Scientist: The target is a phosphopantetheine-binding protein from Kitasatospora purpeofusca, possibly one domain of a longer chain: MTETAATDTATATTAPVAPPWDATFEQLVREAVGQFPDGNELTMDLDFRSAGLDSLAVIELLTLVEETYGVVLPDELLTFETFATPGTLWATISGLTPEGH
The starting binder is an 85-residue minibinder built from three helices: RRRRRERRLKKFLERLRKRGRSARDLERLRKKVRKIFKKWFEYIEKLLKKGEISKEEAEELYDELEELMEEFKEFVEEMKKKSKQ

Backbone model:
């Protein structure tokens, strides 16, 4: 990952490292977290709770995901694990969409 | 932290109101939120037993969930009254 002072990490282009998601997913997560440390990357194993994802943010993220990707998370996927990291959330979304993205 | 959460909750609820969500959609969301919190209560207890979170952290999460549940319930009930009129 590049230096935090180099560029805006919230660009509309693809993520700077090989995350499996696109800029749309990053925008949704950043809107929900609200307290995203400056210059920090959205990594697959980022602990959402440590990054500031509280219960309200989970509800916001749920609604944004369902609206954006046209999916409905079934009850068995409404777990703490699903909302633990960007990796687990993206894997859950991808499993619910026809082709993932 | 509590003040930031209350401000974000208020903004989220206003966004739902502005989007004109039907009372039926909001009730569906409320039921989903309740299911999430029930599952999270169970999971929080598992984390506490495993020592992955402290008792104090667990209590903060429980308080957080209860506060949000009541605020969300009141919001949905107000929206249901509007949709019936």
């Amino acid at each position: 990952m590049t230096e935090t002072a180099a560029t805006d990490t919230a660009t509309a282009t693809t993520a700077p490292v090989a995350p499996p998601w696109d800029a749309t997913f990053e925008q949704l997560v950043r809107e929900a977290v609200g307290q995203f440390p400056d210059g920090n990357e959205l990594t697959m194993d980022l602990d959402f709770r440590s990054a500031g994802l509280d219960s309200l943010a989970v509800i916001e993220l749920l609604t944004l995901v369902e609206e954006t990707y046209g999916v409905v998370l079934p009850d068995e996927l409404l777990t703490f694990e699903t909302f633990a990291t960007p990796g687990t959330l993206w894997a859950t979304i991808s499993g619910l969409t026809p082709e993932g993205h | 932290r509590r003040r930031r959460r209350e401000r974000r909750l208020k903004k989220f609820l206003e966004r739902l109101r502005k989007r004109g969500r039907s009372a039926r959609d909001l009730e569906r969301l409320r039921k989903k939120v309740r299911k999430i919190f029930k599952k999270w209560f169970e999971y929080i207890e598992k984390l506490l037993k495993k020592g992955e979170i402290s008792k104090e952290e667990a209590e903060e999460l429980y308080d957080e969930l209860e506060e949000l549940m009541e605020e969300f319930k009141e919001f949905v009930e107000e929206m249901k009254k509007k949709s019936k009129q």
Where on the target does it sit?

Colleague: Mostly on the target's helices, from R49 through E67, plus D75, F80 and F83, with loop residues D54, V72, L73, L78 and T79 joining in. It's a mixed surface. L56, V58, I59, L62, L78, F80 and F83 are greasy, while D54, E60, E66, E67 and D75 are acidic. The binder answers with F12, F37 and W40 on the greasy parts and R8, R19, R21, K32 and K35 pairing with the acids. Keep in mind that the structures and the binding changes alike are a computational model's predictions, not observations.

Scientist: Start with R5M + R19Q, both on helix 1. Does the pair do anything to binding at all?

Colleague: Not really; it's predicted to be neutral, so the starting design stays the incumbent. R5 only grazes the target's L56, whereas M5 rests against it properly. R19 has a salt bridge with the target's E67, and Q19 replaces that with a hydrogen bond. A greasier contact at one site may be offsetting a weaker polar one at the other, though the pair can't show that.

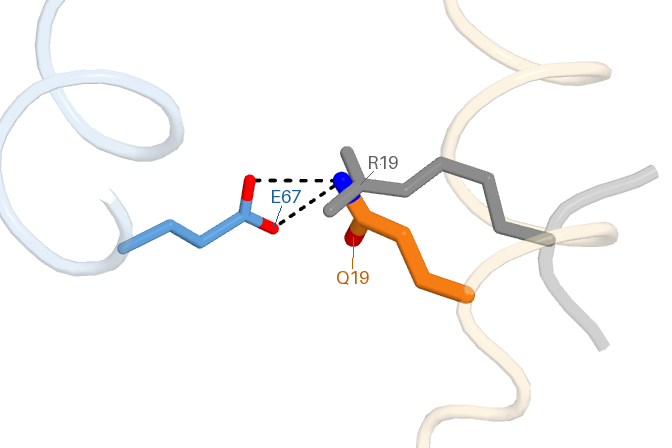
Close-up of R19Q, with the old side chain in gray, the new one in orange and the target's E67 in blue. Only one of the repeated predictions is pictured each time, with dashes for its possible hydrogen bonds; the text goes by what most predictions agree on, which may be fewer bonds.

Scientist: Next is R8H + K32I, on helices 1 and 2. How does that variant stack up against the incumbent on binding?

Colleague: Behind it, by prediction, so the incumbent stays. R8 pairs with the target's D54 and E60 and lies on L56. K32 pairs with E66, hydrogen-bonds to the backbone of L73, and touches L62 and L78. The model finds no dependable placement for the variant, so there are no new contacts to compare. A plausible reason is lost positive charge facing acids, since isoleucine has none and histidine is often neutral. The two mutations aren't separated.

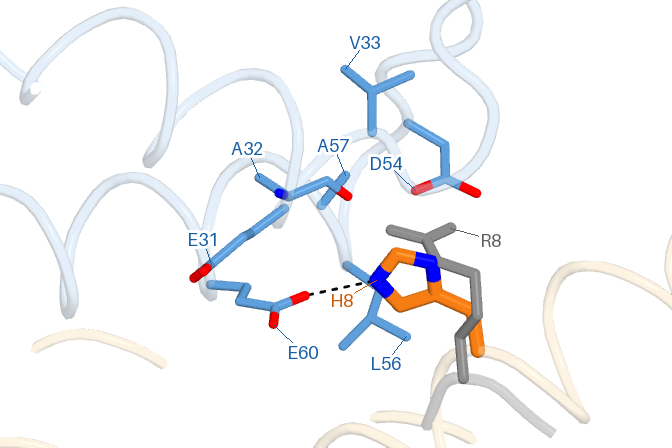
Close-up of R8H, with the target's E31, A32, V33, D54, L56, A57 and E60.

Scientist: Does R15Q + K32Y compromise binding relative to the incumbent?

Colleague: Yes, it's predicted to compromise it badly, and the incumbent is unchanged. R15, on helix 1, has only a light touch on the target's E60. K32 is the busier residue, with its E66 salt bridge and its contacts around L62, L73 and L78. Again the variant's pose is too uncertain to read. Tyrosine could still touch greasy neighbors, but it can't supply lysine's charge to E66, which may be part of the trouble. R15Q could also contribute.

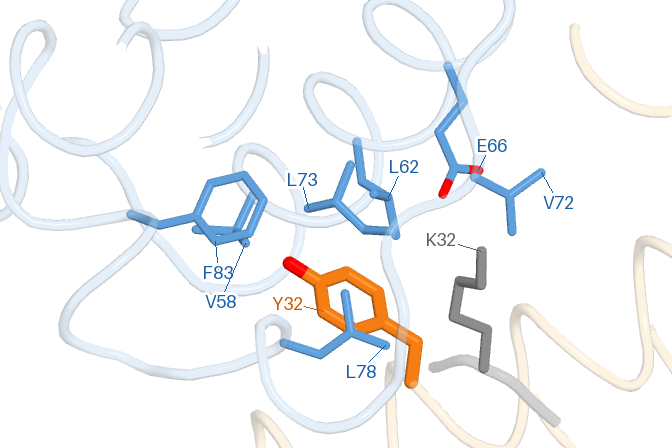
Close-up of K32Y, with the target's V58, L62, E66, V72, L73, L78 and F83.

Scientist: Can you please tell me, is the L29S + L68P variant better, worse, or the same as the incumbent for binding the target?

Colleague: Worse, according to the predictions, so it isn't carried forward. L29 on helix 2 touches the target's T63, and L68 on helix 3 covers S55 and L56. The variant has no reliable modelled contacts. Both mutations remove greasy bulk, and proline tends to disrupt a helix, so either could be to blame.

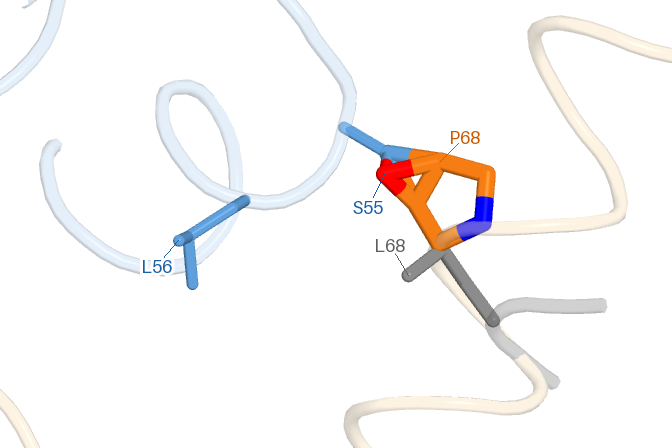
Close-up of L68P, with the target's S55 and L56.

Scientist: R5M comes back, now with K35I on helix 2. Would R5M + K35I help or hurt the interaction with the target?

Colleague: Help, the model predicts, and this design becomes the new incumbent. M5 again settles on the target's L56. K35 has a salt bridge with D75; I35 gives that up but still touches D75 and adds L78. Nearby, I36 gains V58, W40 gains S55 and Y43 gains R49, while L68 loosens from S55 and L56. Isoleucine's greasy side chain plausibly suits L78 better than lysine does, but the gain belongs to the pair.

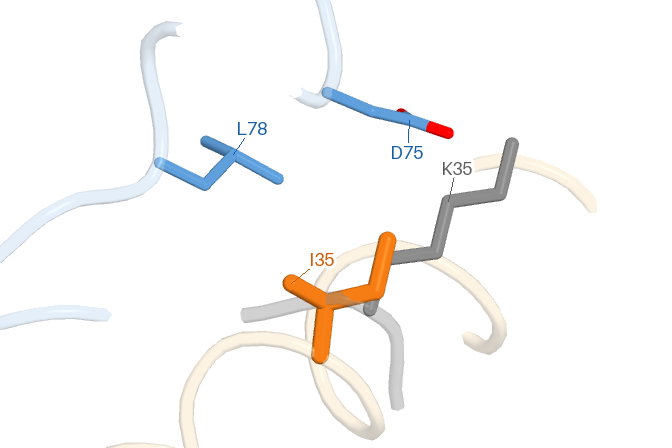
Close-up of K35I, with the target's D75 and L78.

Scientist: Now a single mutation on helix 2. Could I36L boost the avidity of the binder for the target?

Colleague: No, predicted binding likely stays level, and the incumbent keeps I36. The isoleucine lies against the target's V58, I59 and L78. The leucine keeps V58 and L78, drops I59, and picks up T79 and F83. Elsewhere, M5 gains D54 while F12 loses L56 and I59. Two greasy side chains of the same size trading neighbors may simply balance out.

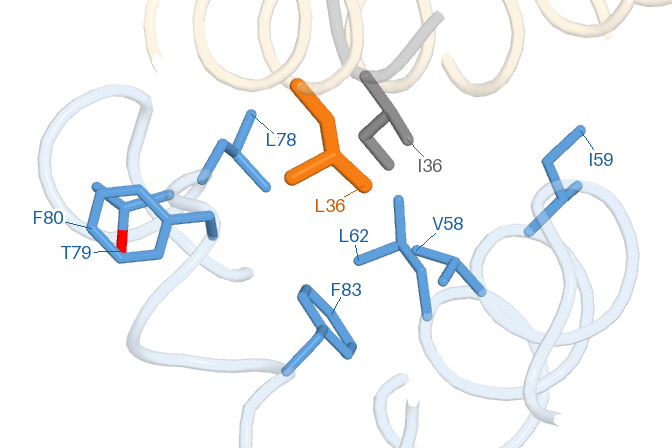
Close-up of I36L, with the target's V58, I59, L62, L78, T79, F80 and F83.

Scientist: Does F12A + R15L, both on helix 1, do anything to binding at all?

Colleague: Yes, it's predicted to weaken it a great deal, so the incumbent stands. F12 covers the target's L56, I59, E60 and T63, while R15 only skims E31, E60, T63 and L64. No trustworthy pose emerges for the variant. Alanine is far too small to fill the space of a phenyl ring, which probably matters here, though R15L is changed at the same time.

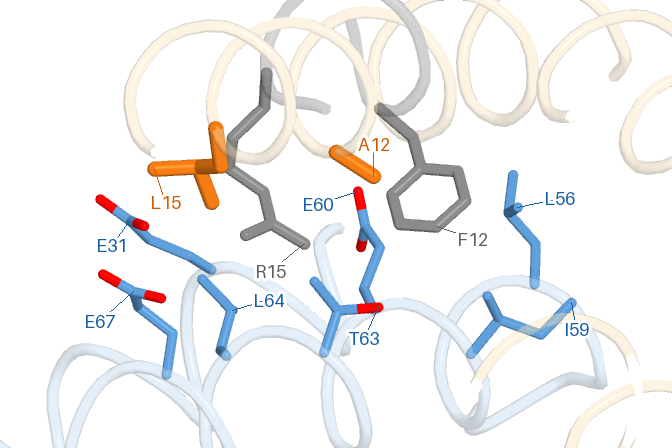
Close-up of F12A and R15L, with the target's E31, L56, I59, E60, T63, L64 and E67.

Scientist: How does the F12R + I35F variant stack up against the incumbent on binding?

Colleague: Far behind it in the predictions, and the incumbent is unchanged. The mutations touch two busy spots: F12 on L56, I59, E60 and T63, and I35 on the target's D75 and L78. The model can't place the variant with confidence. Arginine might pair with E60, but it would also put a charge beside L56 and I59, a likely drawback. Whether the larger ring at 35 also costs something can't be told from this pair.

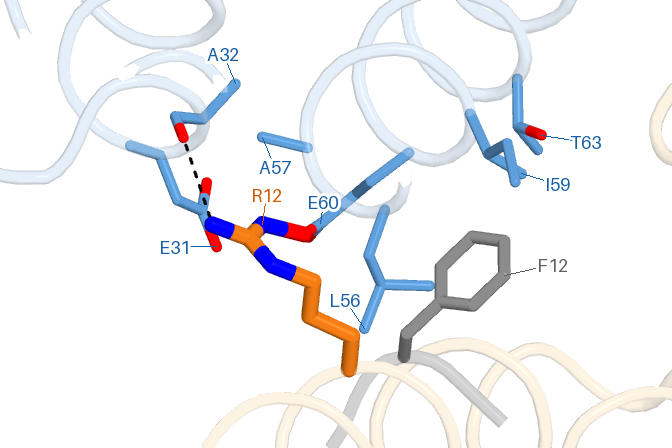
Close-up of F12R, with the target's E31, A32, L56, A57, I59, E60 and T63.

Scientist: Does L68V, alone on helix 3, compromise binding relative to the incumbent?

Colleague: No, it's predicted to match it, so the incumbent keeps L68. In this incumbent the leucine only grazes the target's S55 and L56, and the valine only grazes I59. Swapping one greasy side chain for a slightly smaller one at a lightly used position plausibly changes little.

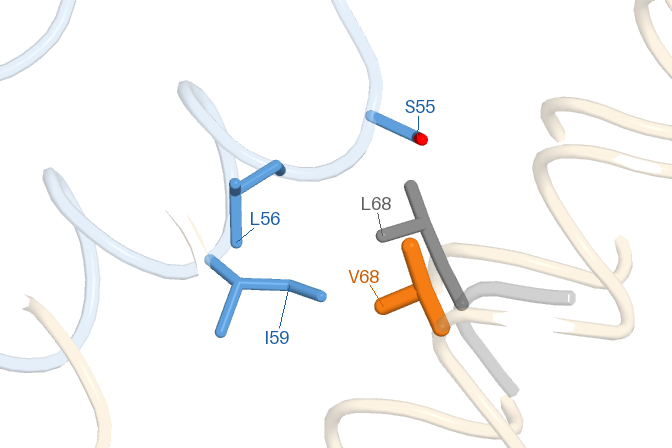
Close-up of L68V, with the target's S55, L56 and I59.

Scientist: Can you please tell me, is the L9N + L68E variant better, worse, or the same as the incumbent for binding the target?

Colleague: Worse, by prediction, and it's set aside. N9, on helix 1, actually sits more firmly on the target's L56 than L9 does. E68 gains hydrogen bonds to S55, both to its side chain and to its backbone, but it also comes close to D54. Two negative charges repel, which may offset those bonds. R8 also loses its contact with L56, and Y43 loses R49. More contacts at the mutated sites don't guarantee a better prediction.

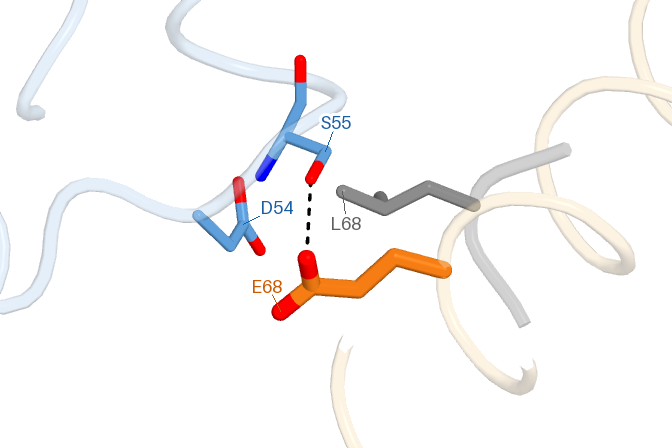
Close-up of L68E, with the old binder laid onto the new pose and the target's D54 and S55 shown.

Scientist: Here's a larger set, all on helix 2. Would E27I + I36L + K39S + Y43Q help or hurt the interaction with the target?

Colleague: Help, the predictions say, and all four mutations enter the new incumbent. Position 27 has no steady target contact before or after. L36 again reaches the target's T79 and F83. K39 touches L78 and T79; S39 keeps T79 and hydrogen-bonds to the backbone of F80. Q43 stays on F80 but lets go of R49. Since I36L alone is level against this same incumbent, the gain probably needs at least one of the other three. Which one is unresolved.

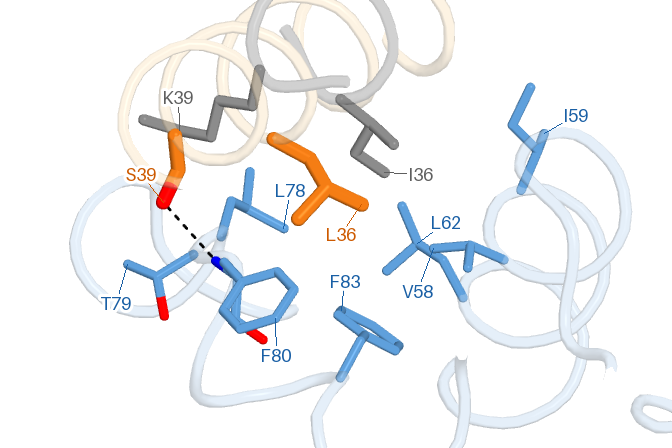
Close-up of I36L and K39S, with the target's V58, I59, L62, L78, T79, F80 and F83.

Scientist: Could W40F, also on helix 2, boost the avidity of the binder for the target?

Colleague: Yes, it likely boosts binding, as modelled, and F40 joins the incumbent. W40 touches the target's S55, V58 and F80. F40 gives up S55 but keeps the two greasy partners, and the binder's E64 gains a hydrogen bond to the backbone of S55. A smaller ring may fit this spot more comfortably. With only one mutation, the predicted gain does belong to W40F.

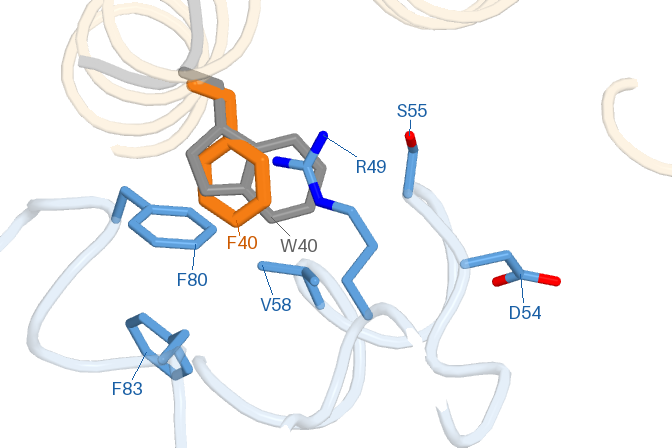
Close-up of W40F, with the target's R49, D54, S55, V58, F80 and F83.

Scientist: Does R8L + S39E do anything to binding at all?

Colleague: Yes, it's predicted to weaken it severely, so neither mutation is kept. R8 pairs with the target's D54 and rests on L56, while S39 touches T79 and hydrogen-bonds to the backbone of F80. The variant gives no dependable contacts. Leucine could still like L56, but it can't pair with D54, a likely loss. The share due to S39E is unknown.

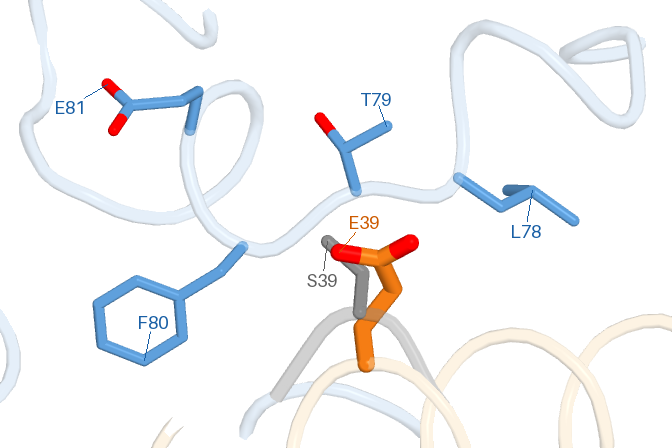
Close-up of S39E, with the target's L78, T79, F80 and E81.

Scientist: How does the M5I + F12T + V33I + Q43F variant stack up against the incumbent on binding?

Colleague: Far behind it, by prediction, and the incumbent stays. This time the contacts are readable. I5 only skims the target's L56 and loses D54. T12 touches L56 and E60, with a hydrogen bond to E60, but loses T63. I33 stays on I59, and F43 stays on F80. R15 gains a salt bridge with E60, yet E64 loses its bond to S55's backbone and ends up near the like-charged D54. Losing the ring at 12 is a reasonable suspect, but four mutations share the result.

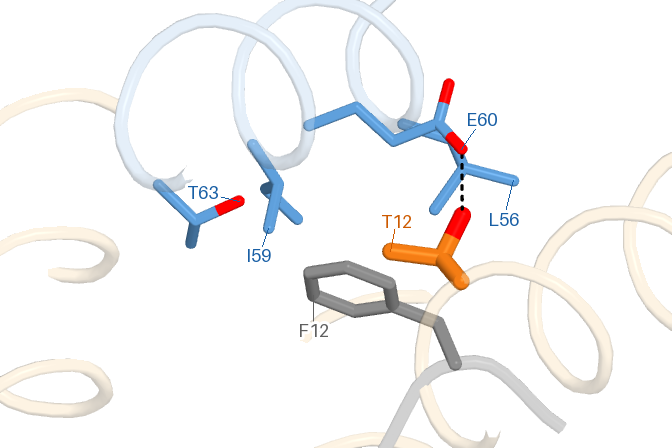
Close-up of F12T, with the target's L56, I59, E60 and T63.

Scientist: Does F37P, in the middle of helix 2, compromise binding relative to the incumbent?

Colleague: Yes, heavily, in the predictions, so F37 remains. Its ring lies on the target's S55 and I59. The model has no confident placement for P37. Proline fits poorly inside a helix and also lacks the ring, so shape and lost contact may both count. As a lone mutation, it ties the predicted drop to this position.

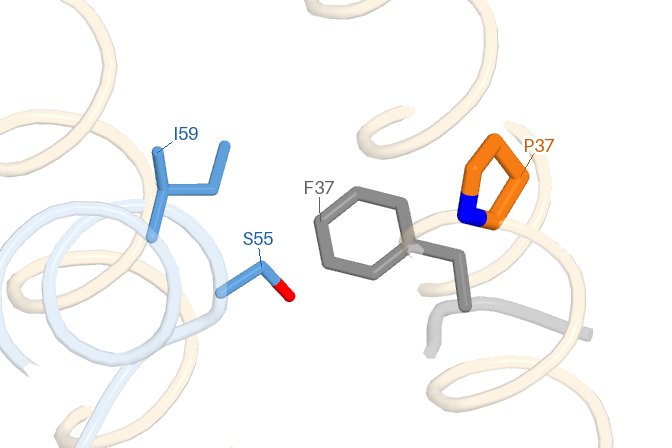
Close-up of F37P, with the variant laid onto the earlier design's pose and the target's S55 and I59 shown.

Scientist: Can you please tell me, is the S22T + L47E variant better, worse, or the same as the incumbent for binding the target?

Colleague: Better, the model predicts, and both mutations are carried forward. Position 22, in the loop after helix 1, has no steady target contact either way. At the far end of helix 2, L47 only brushes the target's R49, while E47 forms a salt bridge with it. Opposite charges make that the likelier source of the gain, although S22T isn't ruled out.

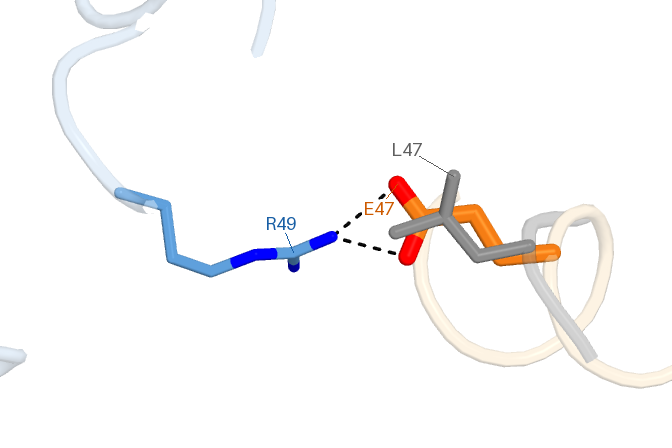
Close-up of L47E, with the target's R49.

Scientist: Would R19T + F37E help or hurt the interaction with the target?

Colleague: Hurt, and by a wide margin in the predictions; the incumbent holds. R19 has only a slight touch on the target's E67 here, and T19 has none. E37 loses F37's contacts with S55 and I59. F12 gains I59, L29 gains T63 and K32 gains L62, but those don't rescue the design. A charged side chain is a poor substitute for a ring against I59, which probably explains much of the drop.

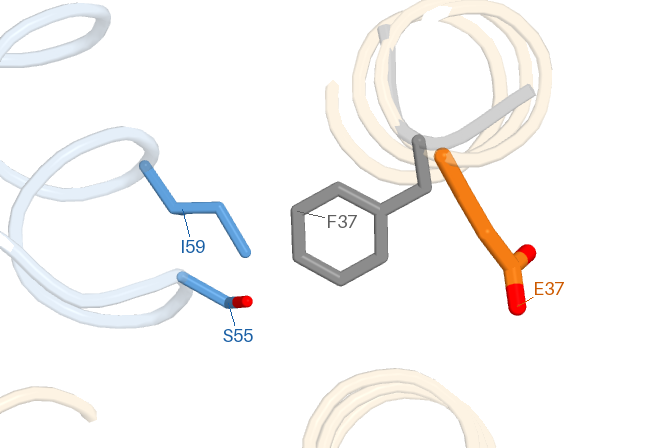
Close-up of F37E, with the target's S55 and I59.

Scientist: Could L9A + L68V boost the avidity of the binder for the target?

Colleague: No, binding likely stays level, as modelled, so the incumbent is unchanged. A9 still rests on the target's L56, while V68 only grazes S55, L56 and I59. F12 picks up L56 and I59, and R15 pairs with E60, but L16 lets go of T63. Those shifts may cancel out.

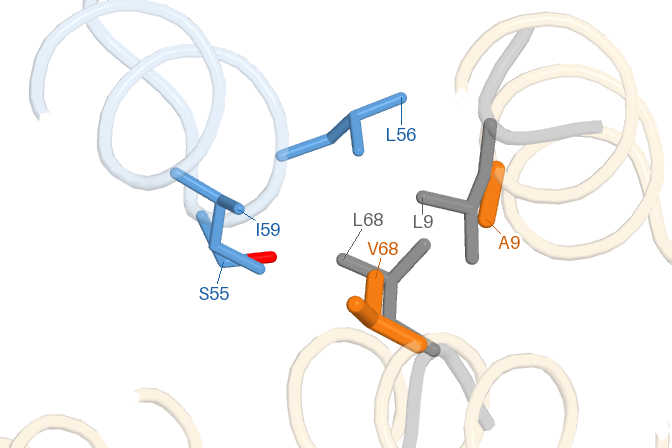
Close-up of L68V and L9A, with the target's S55, L56 and I59.

Scientist: That's the last design. Which one finishes on top?

Colleague: The S22T + L47E design, predicted to bind far better than the start. It carries R5M, S22T, E27I, K35I, I36L, K39S, W40F, Y43Q and L47E: RRRRMERRLKKFLERLRKRGRTARDLIRLRKKVRILFKSFFEQIEKELKKGEISKEEAEELYDELEELMEEFKEFVEEMKKKSKQ

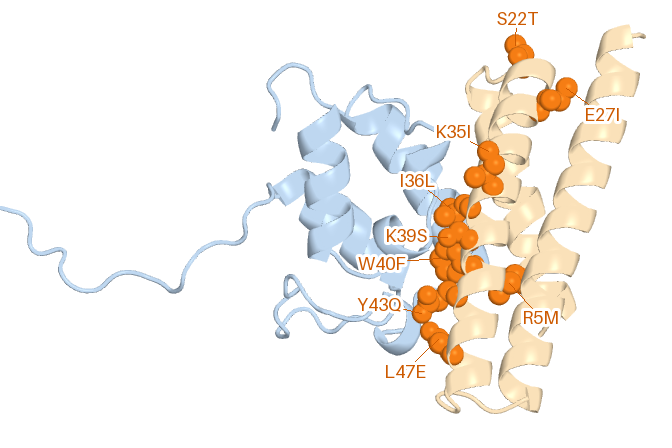
The whole final complex, with the target in pale blue, the binder in pale orange and the side chains that differ from the start as orange spheres.

Scientist: So what does this target want from a binder?

Colleague: The predictions favor a greasy core edged with matched charges. At 37, keep the phenylalanine on the target's S55 and I59: proline alone and glutamate in a pair both fall far behind. At 12, a phenylalanine also looks valuable, since alanine, arginine and threonine all sit in much weaker designs, though always with other mutations. At 40, phenylalanine is favored over tryptophan against V58 and F80.

Positions 36 and 68 are more forgiving. Isoleucine and leucine are level at 36, as are leucine and valine at 68. Position 9 accepts alanine alongside L68V. At 35, isoleucine appears in an improved pair, facing D75 and L78.

For charge, keep R8 near D54 and K32 near E66. Every replacement tried there sits in a weaker design, though never alone. Glutamate at 47 is a promising match for R49. Serine at 39 and glutamine at 43 belong to an improved group, but their separate effects are unknown.

What to avoid is proline within the helices, charge in place of the greasy rings, and extra negative charge near D54. The first is clearest at 37; the last is only a suspicion from L68E. And a longer list of contacts is no promise of a better prediction.